# Substitutions in a minibinder for a TrkA family protein

The target, a bacterial TrkA family potassium uptake protein: MSDRVVKRAAVIGLGRFGRAVARTLSELGVEVLAIDRELRFVEMVKNEVSLAVCVDATQESALEELDVGKVDLLVIGVGELFEENVLITSWAAEAGIPQIITRAGSPLRRRILERVGATRVLFAEQEMGQRLAQSLVRGDTIEFVDLPEGHSLRDIDVPKAFVGKTIGELQLRRRHGLAVLAVRRISLAEGKSERRVFPVPDGDLRFAAGDRLSVIASNEDFARLEP

The starting minibinder, 87 residues long: MKLEFRPDFELRIYKDGEVVMNVVLGDNLEYFLENGFSAETVFEILMIVYLTILDALPELTKKQRKQILDWLFEVAKEYRRRKEERQ

In silico complex, binder last:
């Protein structure tokens, strides 16, 4: 059904990208509902689309009152507002909108938006530095993510000193300044490798040799961590 | 699969009556508060957790995935509330 004729579309987020999409769809004969929370952006397109409305698209009741769930196409132009993008994408998928197109500033955000329900995810050009950093992290895995306030998220091998001990015994937050987001384990059973993932594990999880950890810590605390 | 949402932002996931996953976010929220993380940064971290859960349990239904996502939105809301209290 990817070749359906688009008769009605909504565009949420009327920055430069969203305005261009809304205007072009309207010029092509599509009935366009354009939505932004900032009146100045709504005013820029109100005479060029079928309807332009100033509302907060994160309010589900507003989207319902405008019949956004009945459009053939939703374009989400709020790419820099990731939480709002996820919320609107999730709502649109639940509403059954057949084409949900959004924007992402990183490959990680793209994967998240796809899993939330986007049918197509586009990259913005001004995230070129972010794309370079992601290519250095190597594909689909999260090996290094720079975070604010001198922190980072890294995938590391379990330190030798942790093997055989639990998260609780090590007091990772208090004593090491670490927050564990995941432990990934490969074990052999009957000659076959078996993968297990423990997202945000409780304090009773005992580390095993060969574990891979996804960890948040300050860069200073990472530097003090011995292999 | 059966989902159990527990106090202090713990999610237990059962298969055939046995716990197959236990996601415990409470201490992580405190870590984020102590280190001054913005609400935007914390939300992105929570979505990484979402992706990790979904990758680890591909048999979760669409309804269950939505329940987990909604729960993580509540975690994000609680983080914003706690951050405002510290100001």
């Amino acid at each position: 059904m990817s070749d359906r004729v688009v008769k009605r579309a909504a565009v949420i987020g009327l920055g430069r990208f969203g305005r261009a999409v809304a205007r072009t769809l309207s010029e092509l004969g599509v009935e366009v509902l354009a939505i932004d929370r900032e009146l100045r952006f709504v005013e820029m397109v109100k005479n060029e689309v079928s309807l332009a409305v100033c509302v907060d698209a994160t309010q589900e009741s507003a989207l319902e009152e405008l019949d956004v769930g009945k459009v053939d196409l939703l374009v989400i132009g709020v790419g820099e507002l990731f939480e709002e993008n996820v919320l609107i994408t999730s709502w649109a998928a639940e509403a059954g909108i057949p084409q949900i197109i959004t924007r992402a500033g990183s490959p990680l955000r793209r994967r998240i938006l796809e899993r939330v329900g986007a049918t197509r995810v586009l990259f913005a050009e001004q995230e070129m530095g972010q794309r370079l950093a992601q290519s250095l992290v190597r594909g689909d895995t999260i090996e290094f993510v720079d975070l604010p306030e001198g922190h980072s998220l890294r995938d590391i091998d379990v330190p030798k000193a942790f093997v055989g001990k639990t998260i609780g015994e090590l007091q990772l937050r208090r004593r090491h300044g670490l927050a564990v987001l995941a432990v990934r384990r490969i074990s052999l059973a009957e000659g076959k490798s078996e993968r297990r993932v423990f997202p945000v594990p409780d304090g009773d999880l005992r580390f095993a040799a060969g574990d891979r950890l996804s960890v948040i810590a300050s860069n200073e605390d990472f530097a003090r961590l011995e292999p | 699969m059966k989902l159990e949402f527990r106090p202090d932002f713990e999610l237990r996931i059962y298969k055939d009556g046995e716990v197959v996953m236990n996601v415990v976010l409470g201490d992580n929220l405190e870590y984020f508060l102590e280190n001054g993380f913005s609400a935007e940064t914390v939300f992105e971290i929570l979505m990484i957790v979402y992706l990790t859960i979904l990758d680890a349990l591909p048999e979760l239904t669409k309804k269950q995935r939505k329940q987990i996502l909604d729960w993580l939105f509540e975690v994000a809301k609680e983080y914003r509330r706690r951050k405002e209290e510290r100001q």

The binder's third strand lies along the target's Pro199–Asp202 loop. Its first helix sits near the target's His151, Arg173 and Ile216, while its second and third helices reach the helical patch around target Phe82 and Arg115.

Every structure and outcome here comes from computation, with no laboratory measurement behind it. Each variant is compared with the template, the best design so far, and all substitutions are in the binder.

## 1. What do Tyr31Val and Asp55Gln do?

They are predicted to diminish binding. In the template, Tyr31 lies against target His151, Arg173 and Ile216 and hydrogen-bonds to the Gly177 backbone, while Asp55 pairs with target Arg115. Valine lacks tyrosine's reach and glutamine lacks the charge. Either loss could matter, but the variant's placement is too uncertain to assign contacts.

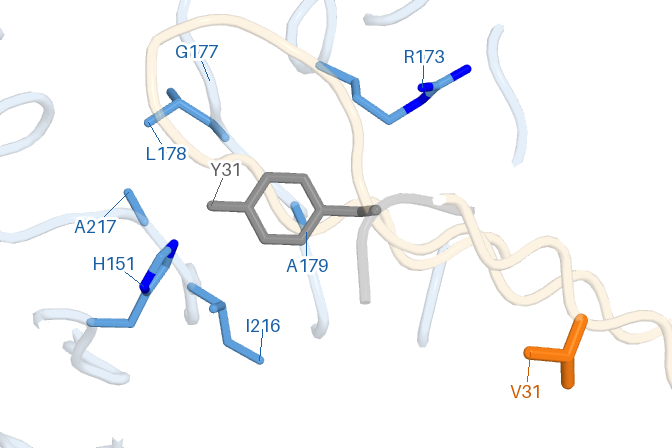
Tyr31Val overlaid on the earlier pose near His151, Arg173 and Ile216, with the old side chain gray, the new one orange and target residues blue. In every panel, a dashed line is a polar contact in that particular model; only those that persist from model to model count as bonds in the text.

## 2. How do Glu30Asp and Asn35Arg fare?

This variant is a better predicted binder and becomes the template. Arg35 keeps asparagine's packing and hydrogen bond with target His151, while Asp30 gives up a marginal contact with target Arg173. That arginine switches its salt bridge from binder Glu34 to Asp27. These modest changes do not clearly explain the gain.

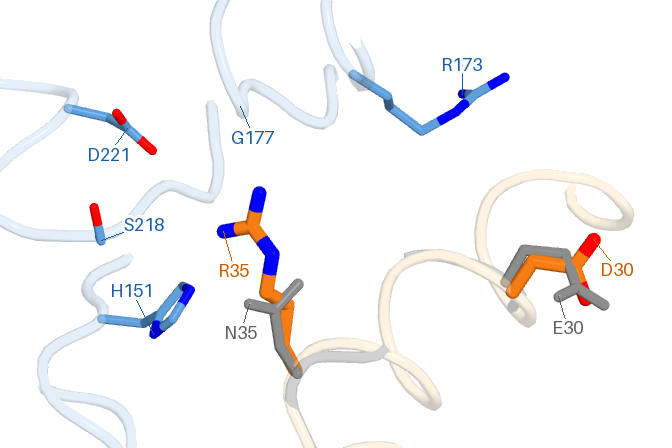
Asn35Arg and Glu30Asp near target His151 and Arg173.

## 3. What follows from Ala56Tyr and Leu69Tyr?

Predicted binding is about the same, so the template stays. Tyr69 adds target Val86 and Ser90 to leucine's contact with Val116. The pose shifts: position 56 leaves target Val197 for Arg184 and Arg185, and the binder's strand loses loop contacts while pairing with Arg185. Gains and losses may cancel.

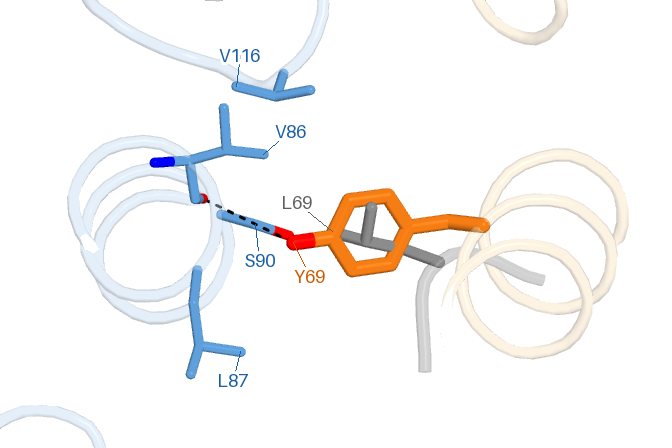
Leu69Tyr with target Val86, Leu87, Ser90 and Val116.

## 4. Do Ile45Val and Phe73Ile change anything?

They leave predicted binding essentially level and are not kept. Val45 still reaches target Leu181 and Ile216, and Ile73 retains target Leu87 but loses Val86. Smaller hydrophobic side chains appear adequate here.

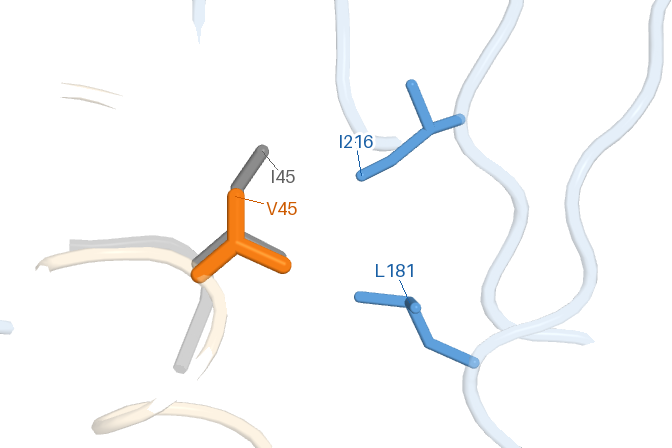
Ile45Val beside target Leu181 and Ile216.

## 5. What comes of Leu25Asp and Arg35Asn?

The result is a far poorer predicted binder, with no reliable pose. In the template, Leu25 rests on target Val200 and Arg35 engages His151. Asparagine served at 35 in the starting design, so a charge at the hydrophobic Leu25 contact is the likelier problem, though it is not tested alone.

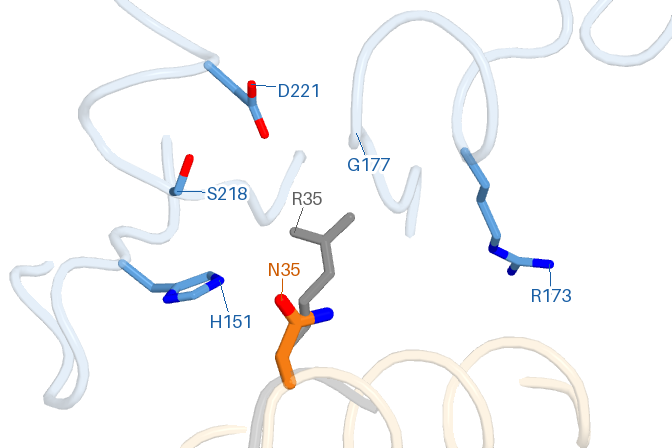
Arg35Asn near target His151 and Arg173.

## 6. How do Ile53Gln and Phe73Leu compare?

Together they are predicted to diminish binding. Position 53 trades target Pro199 for Arg184 as the binder's strand moves to pair with Val183 and Arg185. Leu73 only grazes target Leu87, where phenylalanine covered it and Val86. Lost hydrophobic packing may outweigh the new backbone bonds.

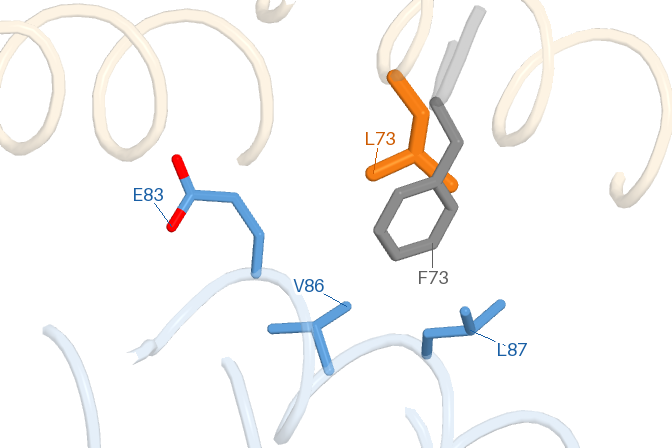
Phe73Leu near target Glu83, Val86 and Leu87.

## 7. What do Val24Phe and Arg35Asn bring?

They make a poorer predicted binder. Phe24 preserves the backbone bond to target Val200 and adds packing on Pro201. However, Asn35 touches target His151 without arginine's hydrogen bond, and binder Asn22 loses its bond to target Asp202. Those polar losses may account for the decline.

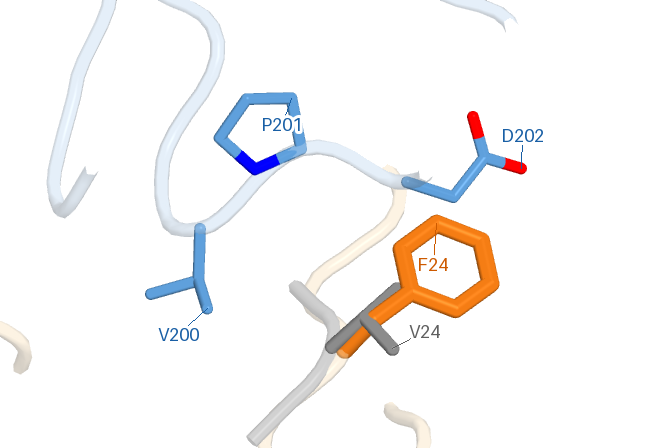
Val24Phe beside target Val200, Pro201 and Asp202.

## 8. What happens with Val24Phe and Thr52Lys?

The pair is predicted to boost binding and gives the new template. The binder's strand leaves the target's Val200 loop, and binder residues 20, 22 and 24 form backbone bonds with target Arg185, Val183 and Leu181, respectively. Phe24 now nestles against target Ile167, Val183 and Leu205. Where threonine touched target Pro199, Lys52 forms a salt bridge with Asp155 and a hydrogen bond to the Ile142 backbone.

Related shifts in variants 3 and 6 bring no gain, nor does Phe24 in variant 7. This suggests that the new strand pairing pays off when suitable side chains support it.

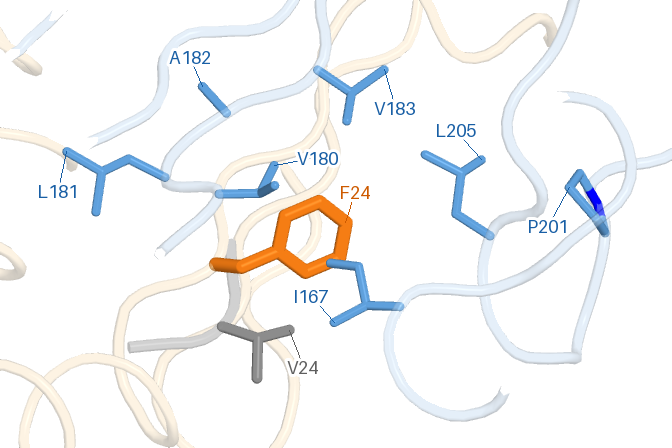
Val24Phe among target Ile167, Leu181, Val183 and Leu205.

## 9. Where do Asn22Glu and Phe43Tyr lead?

They yield a better predicted binder, which becomes the template. Glu22 keeps the backbone bond to target Val183 and the contact with Leu205. Tyr43, like phenylalanine, covers target Phe82, Glu83 and Val86. Elsewhere, binder Arg35 regains its hydrogen bond to target His151 and Phe73 reaches Ser90, while some other packing is lost. The substituted residues' own contacts do not explain the improvement.

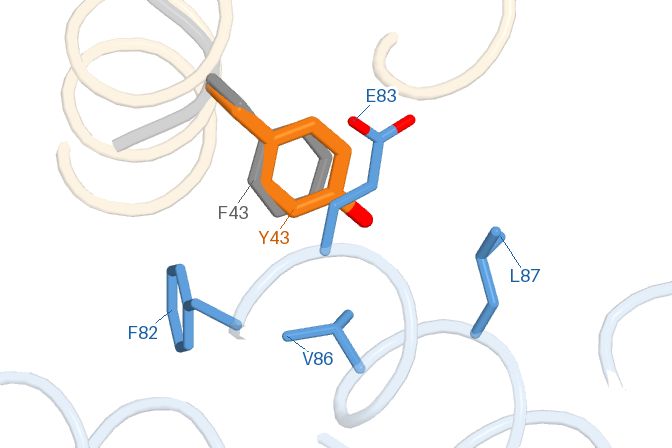
Phe43Tyr with target Phe82, Glu83, Val86 and Leu87.

## 10. What is the effect of Asp27Phe and Phe73Asn?

This combination is predicted to diminish binding. Phe27 touches target Ile167 but forfeits the salt bridge to Arg173. Asn73 scarcely reaches target Leu87, whereas the ring covered Val86, Leu87 and Ser90. Binder Arg35 also loses its hydrogen bond, so several losses could contribute.

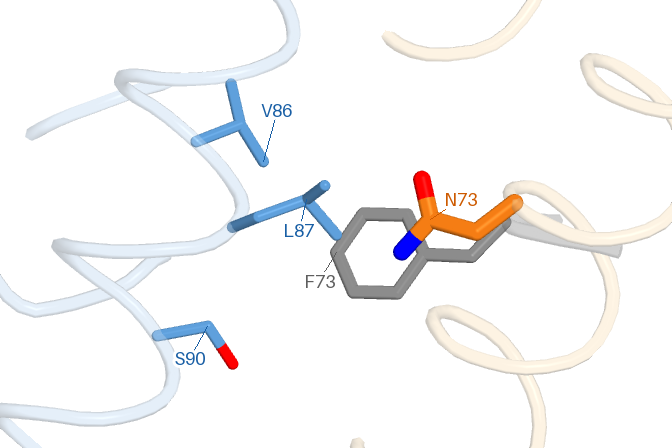
Phe73Asn near target Val86, Leu87 and Ser90.

## 11. How do Glu22Leu and Phe73Gln perform?

The variant is a poorer predicted binder. Leu22 maintains glutamate's contacts with target Val183 and Leu205, while Gln73 keeps only target Leu87. Thinner packing at 73 or the missing charge at 22 could be responsible; the contacts cannot decide.

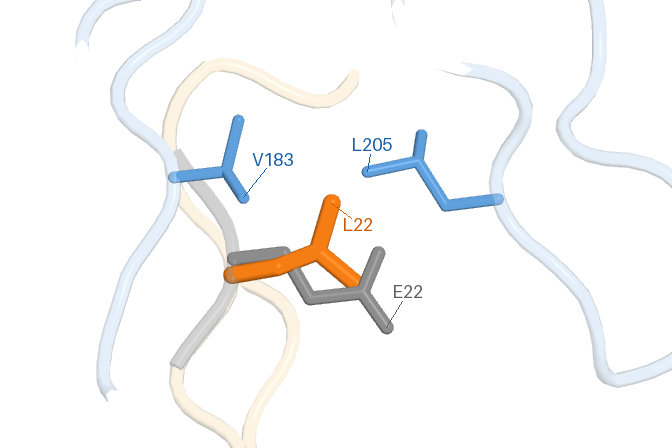
Glu22Leu beside target Val183 and Leu205.

## 12. What results from Val23Leu and Leu33Glu?

Predicted binding hardly moves, and the template stays. Leu23 settles against target Ala182, which valine only brushed. Position 33 has no lasting target contact before or after, which may be why it accepts a charge.

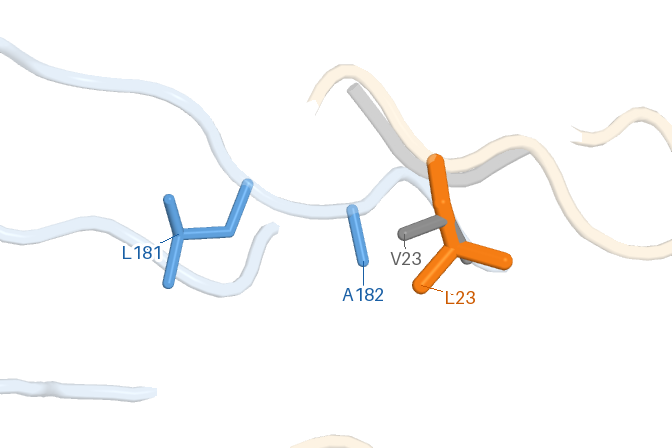
Val23Leu near target Leu181 and Ala182.

## 13. What do Glu34Gln and Phe73Ser change?

The variant is a comparable predicted binder and is not adopted. Gln34 loses the salt bridge to target Arg173, and Ser73 gives up nearly all the ring's packing. Binder Lys66 gains a salt bridge with target Glu60, perhaps compensating. Neither Glu34 nor Phe73 looks essential, which cautions against blaming position 73 alone for earlier declines.

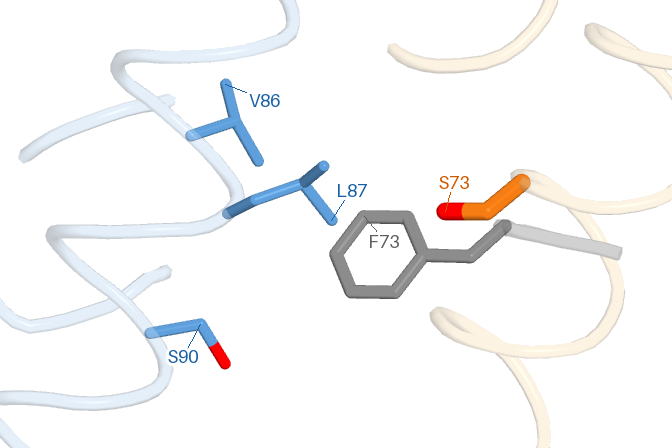
Phe73Ser near target Val86, Leu87 and Ser90.

## 14. How do Glu18Asp and Asn28Ile turn out?

They are predicted to diminish binding. Asp18 loses only faint contacts around target Val197. Asn28 hydrogen-bonds to the target's Val180 backbone, which isoleucine's side chain cannot do; Ile28 instead touches Ala179 and Val200. The binder's strand slips back toward target Pro199 and unpairs from Val183 and Arg185, suggesting that Asn28 helps hold it in place.

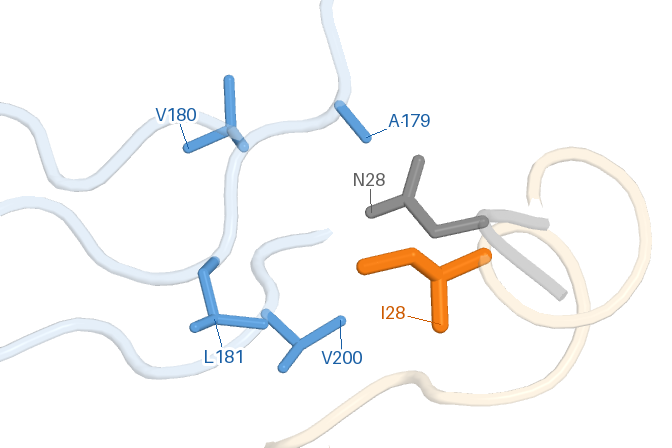
Asn28Ile with target Ala179, Val180, Leu181 and Val200.

## 15. What happens with Val23Ser and Tyr43Lys?

This is a far poorer predicted binder. Position 23 has little contact either way, but Lys43 merely skims target Phe82, where tyrosine covered Phe82, Glu83 and Val86. Binder Lys52, Leu54 and Phe73 also lose packing. Removing the ring from a largely hydrophobic patch is the likelier cause, although serine could also weaken the strand.

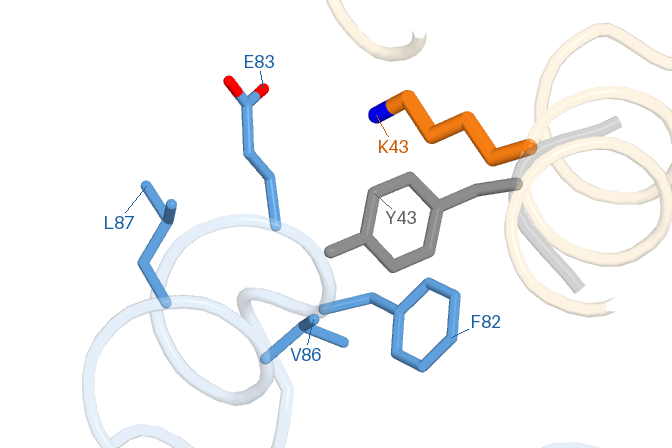
Tyr43Lys near target Phe82, Glu83, Val86 and Leu87.

## What the target wants

The best design is variant 9, a far better predicted binder than the start, with a confidently modelled interface. It carries Asn22Glu, Val24Phe, Glu30Asp, Asn35Arg, Phe43Tyr and Thr52Lys.

Its sequence: MKLEFRPDFELRIYKDGEVVMEVFLGDNLDYFLERGFSAETVYEILMIVYLKILDALPELTKKQRKQILDWLFEVAKEYRRRKEERQ

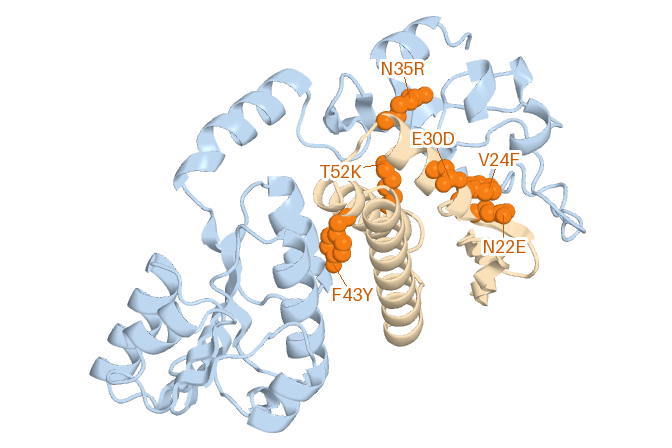
The final complex, with the target pale blue, the binder pale orange and side chains that differ from the start as orange spheres.

Because substitutions come in pairs, individual preferences remain inferences. The predictions favor backbone pairing between binder positions 20, 22 and 24 and the target's Leu181–Arg185 strand. That arrangement appears supported by Phe24 in a hydrophobic pocket, Asn28 bonding to the target backbone and Lys52 reaching target Asp155.

They also favor an aromatic ring at 43 against target Phe82 and Val86, tyrosine at 31 by target Gly177, and arginine at 35 by target His151. Acidic residues at 27 and 55 complement target Arg173 and Arg115. Binder positions 33, 34, 45, 69 and 73 tolerate some change.

The modelled outcomes argue against putting charge into the hydrophobic contacts at 25 or 43, stripping the ring from 31, or trading the polar bonds at 27 and 28 for hydrophobic bulk.